Designing a nanobody against a CheY-like chemotaxis response regulator

The target was a Cyanophyceae chemotaxis response regulator containing a CheY-like receiver domain and a methylesterase domain; the sequence used may cover just one domain.

Target sequence: MAPTKVLIVEDSPVAMEVLQRLFKSTPEVEIVGTARNGQEALAMIPRLNPTVICTDFHMEPIDGLELTKQVMANYPRPILVLSNSVKADDTKNVFALLQAGASDIYPKPLGGEYAEYEAIKQKILSKIKLLSGMSVKARPLN

Starting nanobody, numbered sequentially along the chain: QVQLVETGGGLVQPGGSLRLSCTASGFPLSTLNMTWYRQAPGKQRELVAVIGPYPDGTNYTDSVRGRFTISRDNTKNMVYLQMNSLKPEDTAVYYCNVNPLDSWGQGTQVTVSS

Computed backbone of the complex, before any changes:
């Protein structure tokens, strides 16, 4: 079985290292690239043709919301937003991301107990596997 | 292949209640957020409610907060929308969704009129 091709978009070097270790822990995922913001990610996507994009929310230039809008308009594919700052009661950001076409929003596995890290990791990997099989439809820019 | 089927709509008077159901197949419900959208005649589809594994819990658009309740039964792969204190402006076709699906079902019509 071919591994799922993942592009990681993350501006924190510590978070990027954690995510790279997480994805390298399984042969079911191949990291095809890393980007530090939405601008770098947009330049890479046509060349790398990732199956799934994992992006942070807060980044400069071009944040996770704008990245989602551009991807879903121009080269639609599943997007998993990994953020510890977008919470359930953040109606504006949750609804904006879902309306832009983000597939899901989930926390990053940063710090805390090893058991919590492992649970978040396994859920992220499970989400990547599910998303890799989904066909997504373009959403025009508004 | 993901499939979603909506039921439970109908005609109801203002102040009444309806419970919508959404049956999901083709994926484990516990893995992704589930949403309800609605589309009134001549308007764009709008997001009404979300229930997720994360962000944990539920959220609602302001016009329905306190009146509508989203819930799920993972053992049946079902999501529900309990709609109380219905108003004429809630009249719409209601759809459930897992973002970003390529297709939408028929939805279920909710009509609130005296």
């Amino acid at each position: 079985m071919a591994p799922t091709k993942v592009l990681i978009v993350e501006d924190s070097p510590v978070a990027m290292e954690v995510l790279q270790r997480l994805f390298k822990s399984t042969p079911e995922v191949e990291i095809v690239g890393t980007a530090r913001n939405g601008q770098e990610a947009l330049a890479m996507i046509p060349r790398l043709n990732p199956t799934v994009i994992c992006t942070d929310f807060h980044m400069e230039p071009i944040d996770g919301l704008e990245l989602t809008k551009q991807v879903m308009a121009n080269y639609p594919r599943p997007i998993l937003v990994l953020s510890n700052s977008v919470k359930a009661d953040d109606t504006k950001n949750v609804f904006a991301l879902l309306q832009a076409g983000a597939s899901d929003i989930y926390p990053k596995p940063l710090g805390g107990e090893y058991a919590e890290y492992e649970a978040i990791k396994q859920k992220i990997l499970s989400k990547i596997k599910l998303l890799s099989g989904m066909s997504v439809k373009a959403r025009p820019l508004n | 292949q993901v499939q979603l089927v909506e039921t439970g709509g109908g005609l109801v008077q203002p102040g009444g209640s309806l419970r919508l159901s959404c049956t999901a197949s083709g994926f484990p419900l516990s893995t992704l957020n589930m949403t309800w959208y609605r589309q009134a005649p001549g308007k764009q589809r709008e997001l009404v409610a979300v229930i997720g594994p994360y962000p944990d819990g539920t959220n609602y658009t302001d016009s329905v907060r306190g009146r509508f309740t989203i819930s799920r039964d993972n053992t049946k792969n079902m999501v529900y929308l309990q709609m109380n204190s219905l108003k004429p402006e809630d009249t719409a076709v209601y759809y459930c969704n897992v973002n970003p699906l390529d297709s939408w079902g028929q939805g279920t019509q909710v009509t609130v009129s005296s």

All structures and binding outcomes here were predicted by computer, and none was measured in an experiment.

Design 1. Ser30Thr added a methyl group in CDR1 of the starting nanobody, which had no reliable placement on the target and thus no contacts to assign. The ranking was essentially unchanged. The placement remained uncertain, and the substitution was not kept.

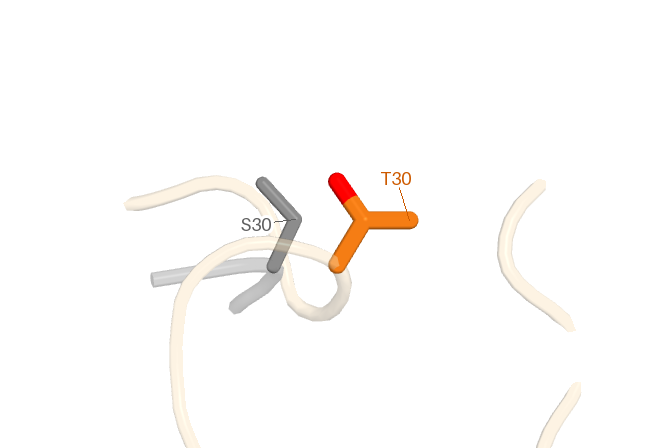
Ser30Thr, with no target residue near enough to draw; close-ups show the old side chain in gray, the new one in orange and target residues in blue. Dashes in these pictures mark polar contacts in a single prediction; some don't hold up in repeat predictions, and the text doesn't count them.

Design 2. Leu32Ile+Asp56Glu+Asp102Asn made a conservative change in each CDR, at residues with no established partners. It ranked worse than the start. The model again could not place the binder with confidence, leaving no contacts to explain the loss.

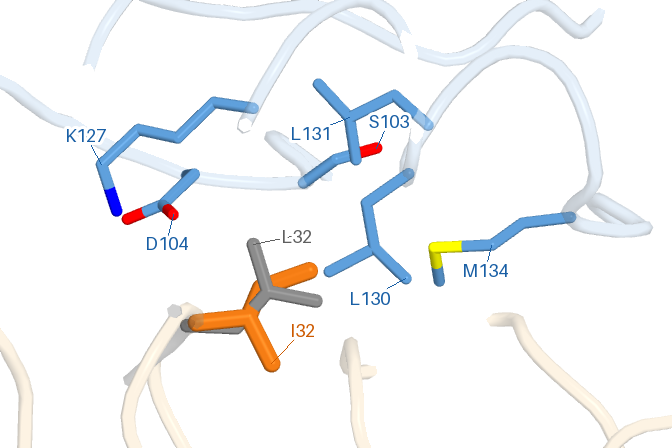
Leu32Ile, with target residues including Lys127, Leu130, Leu131 and Met134.

Design 3. Tyr54Val exchanged an aromatic CDR2 residue, its contacts unknown, for a small branched one. The result was a predicted loss. Removing the ring may have cost useful surface, but the pose was too uncertain to tell.

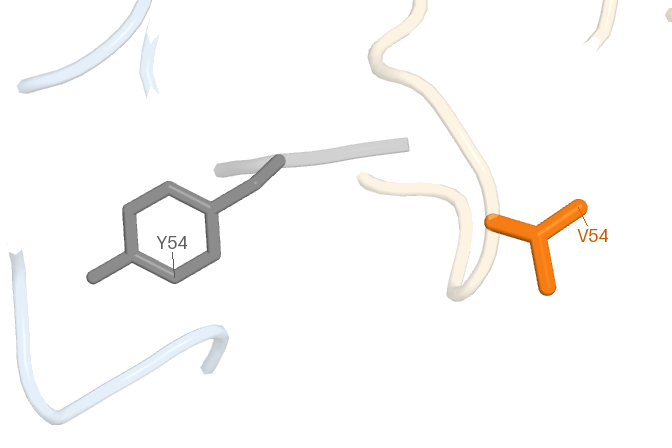
Tyr54Val, with the old binder overlaid on the new pose and no target residue close enough to show.

Design 4. Thr31Gly+Pro100Leu+Asp102Tyr removed a CDR1 side chain and put two larger ones in CDR3, again without known contacts. This came out behind in the prediction, and no dependable binding mode emerged.

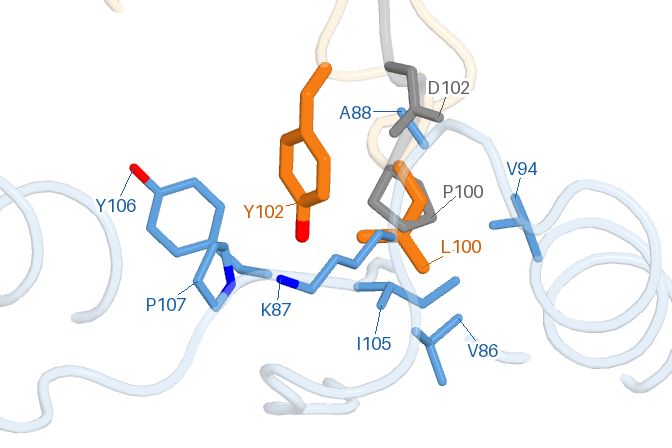
Pro100Leu and Asp102Tyr near target Val94, Ile105 and Tyr106, with the old binder overlaid on the new pose.

Design 5. Thr31Asn+Asn33Tyr+Tyr54Val added a ring to CDR1 and took one from CDR2 of the still unplaced binder. It was predicted to bind more weakly than the start. Its position stayed unresolved, although Tyr54Val had already ranked worse alone and may have contributed.

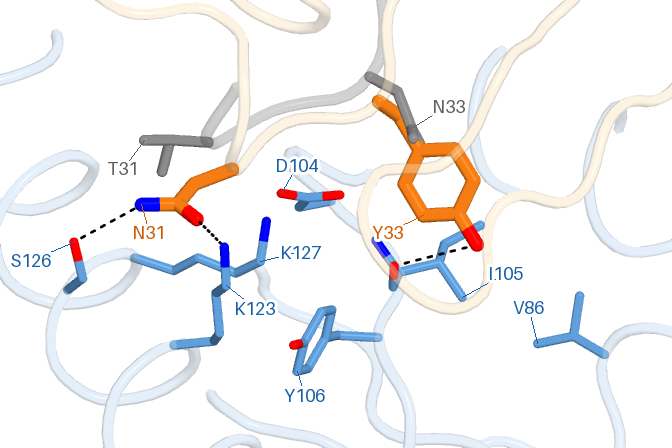
Asn33Tyr and Thr31Asn, with target residues including Asp104, Tyr106 and Lys127.

Design 6. Thr31Asp+Pro100Phe+Asp102His put an acid in CDR1 and two aromatic rings in CDR3, replacing residues with no defined contacts. It ranked worse and gave no trustworthy interface to interpret. The starting nanobody remained the best design so far.

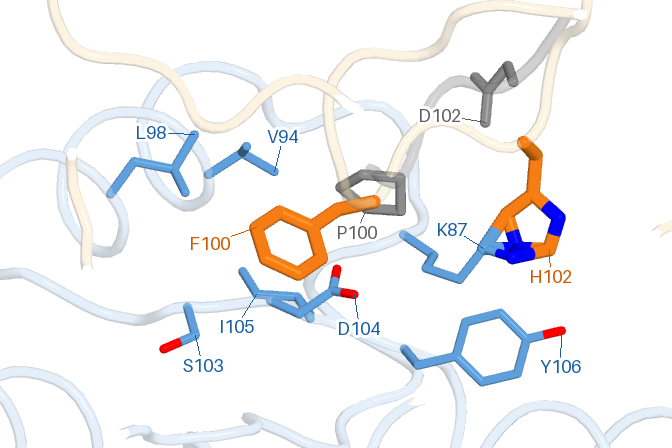
Pro100Phe and Asp102His near target Val94, Leu98 and Tyr106, with the old binder overlaid on the new pose.

Design 7. Gly52Leu placed a hydrophobic side chain at a CDR2 position that had neither a side chain nor a known partner. The design came out ahead in the prediction and became the best design so far. The binder now had a defined pose, with Leu52 resting against target Ala88. This nonpolar contact may have helped anchor CDR2, and replacing glycine may also have steadied the loop.

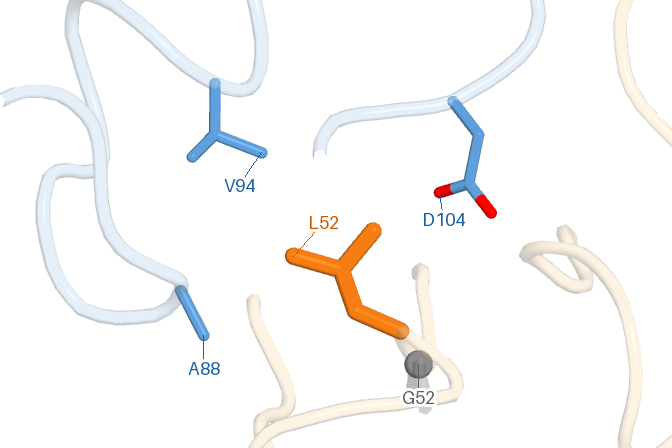
Gly52Leu, with target Ala88, Val94 and Asp104.

Design 8. Asn99Pro, made on design 7, replaced a CDR3 residue that hydrogen-bonded to target Arg139 and to the backbone of target Leu98 and Ala102. The predicted loss was large, and the substitution was set aside. The binder could no longer be placed reliably. Proline has no hydrogen bond donor and restricts the backbone, and in this sequence there was apparently too little to compensate.

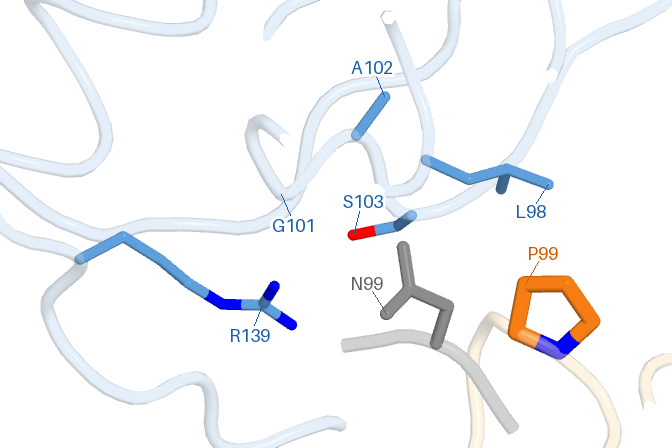
Asn99Pro, with target residues including Leu98, Ala102 and Arg139.

Design 9. Thr31Leu+Asn33Ala+Asn99Pro was also built on design 7. In CDR1, Thr31 had touched target Lys127 and Leu130, its backbone hydrogen-bonding to Lys127, while Asn33 had bonded to the backbone of target Ser103. Asn99 had the bonds just described. The combination ranked far better, and all three substitutions were carried forward. Leu31 lay against target Ser126 and Leu130 and kept the backbone bond. Ala33 and Pro99 both met target Leu98, with Ala33 pairing backbone to backbone with target Ser103 and the Pro99 backbone bonding to target Arg139. Binder Phe27 and Pro100 also reached target Met134, though Pro100 left target Val136. Nonpolar side chains probably suited this hydrophobic surface, while the main chain supplied the hydrogen bonds. Since Asn99Pro alone had been a large loss, its effect evidently depended on one or both CDR1 changes.

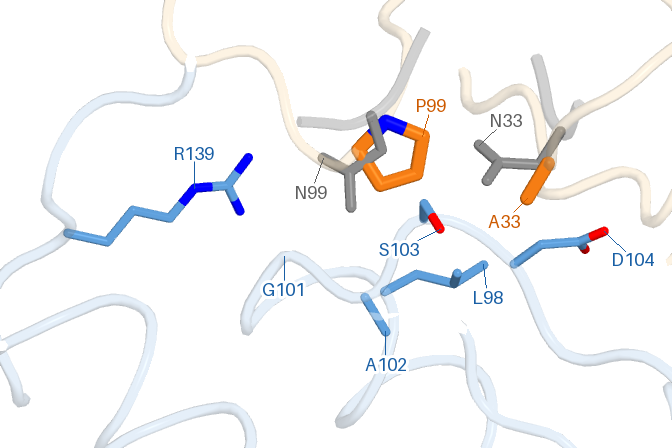
Asn99Pro and Asn33Ala, with target residues including Leu98, Ser103 and Arg139.

Design 10. Leu31Val+Pro53Tyr+Pro100Val altered residues that had contacted target Ser126, Lys127 and Leu130 (Leu31), Asp104 (Pro53), and Ser103 and Met134 (Pro100). It was predicted to bind more weakly than design 9 and was dropped. Val31 no longer reached target Ser126, Val100 kept the proline's partners, and Tyr53 touched target Tyr106 and hydrogen-bonded to target Lys123. Despite some gains elsewhere in CDR2, binder Leu32 lost target Lys127, Leu130 and Leu131. Looser CDR1 packing may explain the result, but no single substitution could be blamed.

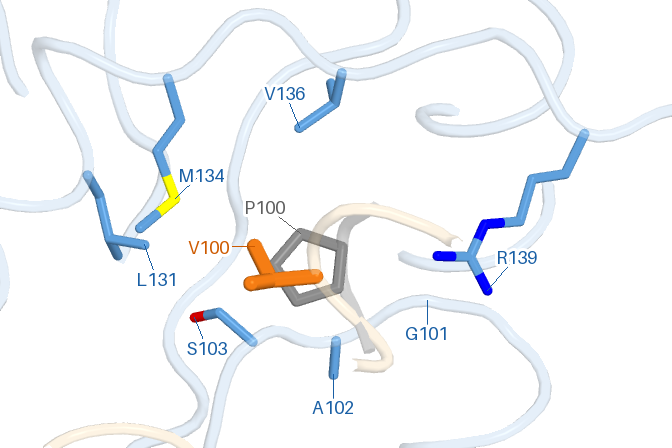
Pro100Val, with target residues including Ser103, Met134 and Arg139.

Design 11. Gly57Ile added bulk to a CDR2 residue that had only grazed target Ala88. It came out far behind design 9 in the prediction. Ile57 met target Lys87 and binder Leu52 gained target Ile105, but CDR1 suffered: Phe27 left target Met134, Leu32 left target Lys127, and Ala33 lost its backbone bond to target Ser103. The branched side chain may have reshaped the loop or shifted the binder, so Gly57 stayed.

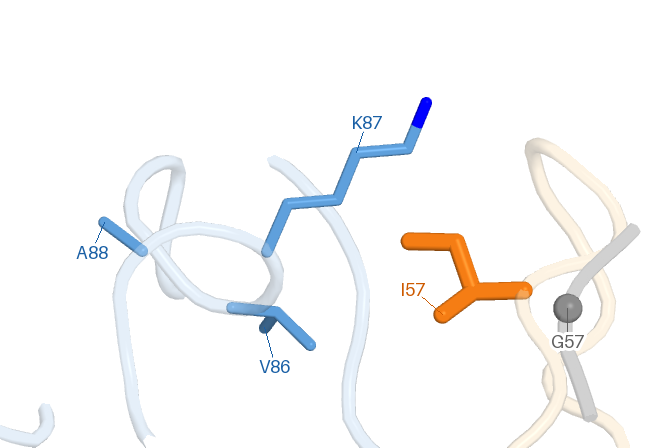
Gly57Ile, with target Val86, Lys87 and Ala88.

Design 12. Pro53Ser changed the CDR2 proline that sat against target Asp104. This was a predicted gain over design 9, making it the best design so far. Ser53 hydrogen-bonded to target Asp104 through both backbone and side chain, and also to target Lys127. Binder Thr35 gained target Leu98 and Leu52 gained target Ile105, while Leu32 lost target Lys127. Serine offers a backbone NH and a hydroxyl that proline lacks, which likely suited these charged neighbors. Its size may have mattered too, since the larger Tyr53 had not bonded to that pair.

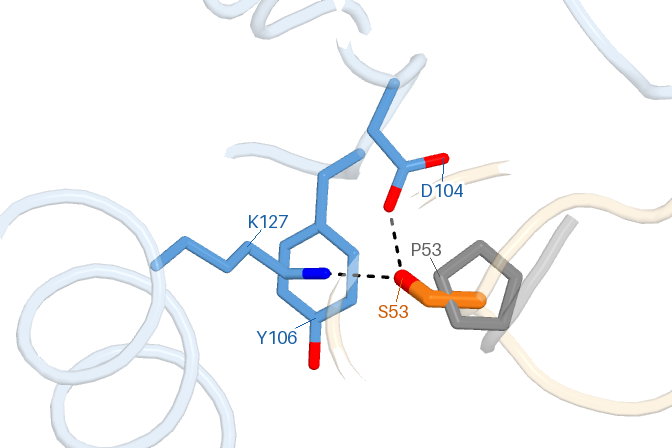
Pro53Ser, with target Asp104, Tyr106 and Lys127.

Design 13. Thr35Ser+Leu52Asp+Tyr54Arg replaced residues that had packed against target Leu98 (Thr35), Ala88 and Ile105 (Leu52), and Tyr106 and Pro107 (Tyr54). It ranked far worse than design 12 and was discarded. Ser35 made no consistent contact, and Asp52 gave up the leucine's packing and put a negative charge near target Asp104. Arg54 kept the tyrosine's partners and added target Ile105. Charge repulsion and lost hydrophobic contact were plausible causes, though the substitutions were not tested separately.

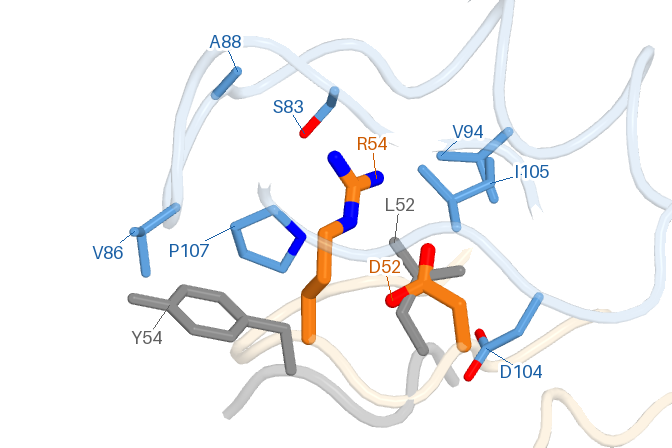
Tyr54Arg and Leu52Asp, with target residues including Ala88, Asp104, Ile105 and Pro107.

Design 14. Gly57Leu+Thr58Val+Pro99Ser changed two CDR2 residues that only brushed target Ala88, along with the proline that met target Leu98 and bonded to target Arg139. The prediction put it behind design 12, and none of it was kept. Leu57 reached target Lys87, Ala88, Thr91 and Val94, while Val58 lightly touched target Thr91. Ser99 traded the proline's contacts for hydrogen bonds to target Gly101, Ala102 and Ser103. In CDR1, Leu32 gained target Met134, but Phe27, Pro28 and Thr35 lost target Met134, Leu130 and Leu98, respectively. As in design 11, bulk at binder position 57 coincided with lost CDR1 contacts, although weaker coverage of target Leu98 could also have been responsible.

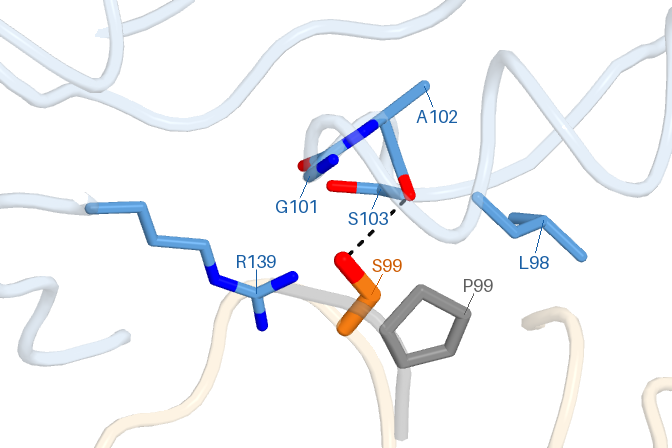
Pro99Ser, with target residues including Leu98, Gly101, Ala102 and Ser103.

Design 15. Leu31Ile swapped in an isomer of the residue that touched target Ser126 and Leu130 and bonded through its backbone to target Lys127. It ranked about level with design 12, which was retained. Ile31 kept Leu130 and the backbone bond, and leaned on Lys127 instead of Ser126. The site appeared to accept either hydrophobic shape.

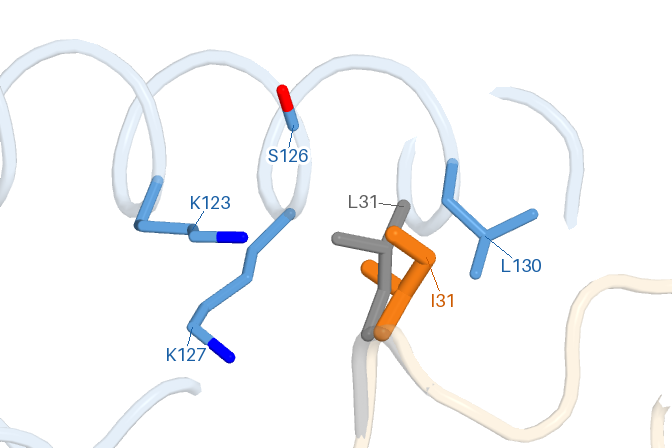
Leu31Ile, with target Lys123, Ser126, Lys127 and Leu130.

The best overall was design 12, carrying Thr31Leu+Asn33Ala+Gly52Leu+Pro53Ser+Asn99Pro. It ranked far better than the start, and its interface was predicted with confidence.

Final sequence: QVQLVETGGGLVQPGGSLRLSCTASGFPLSLLAMTWYRQAPGKQRELVAVILSYPDGTNYTDSVRGRFTISRDNTKNMVYLQMNSLKPEDTAVYYCNVPPLDSWGQGTQVTVSS

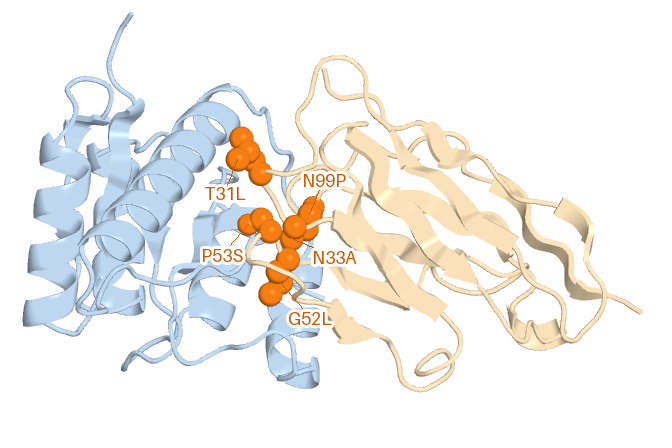
The final complex, with the target in pale blue, the binder in pale orange and side chains that differ from the start as orange spheres.

The predictions favored covering two hydrophobic areas of this target with largely nonpolar side chains. Target Phe95 and Leu98 were covered by binder Ala33, Thr35, Val50, Pro99 and framework Leu47. Target Leu130, Leu131 and Met134 were covered by binder Phe27, Pro28, Leu31, Leu32, Pro100 and Leu101, with isoleucine serving about as well at position 31. Binder backbone bonds secured these areas, from Leu31 to target Lys127, Ala33 to target Ser103, and residues 99 to 101 to target Arg139.

In CDR2, the predictions favored a hydrophobic residue at 52 against target Ala88 and Ile105, and a small hydrogen-bonding one at 53 for target Asp104 and Lys127. Binder Tyr54 lay against target Tyr106 and Pro107, and Asn59 bonded to target Ala88 and Thr91. The predictions argued against bulk at binder position 57, against Pro99 without the accompanying CDR1 substitutions and, more tentatively, against an acidic side chain near target Asp104.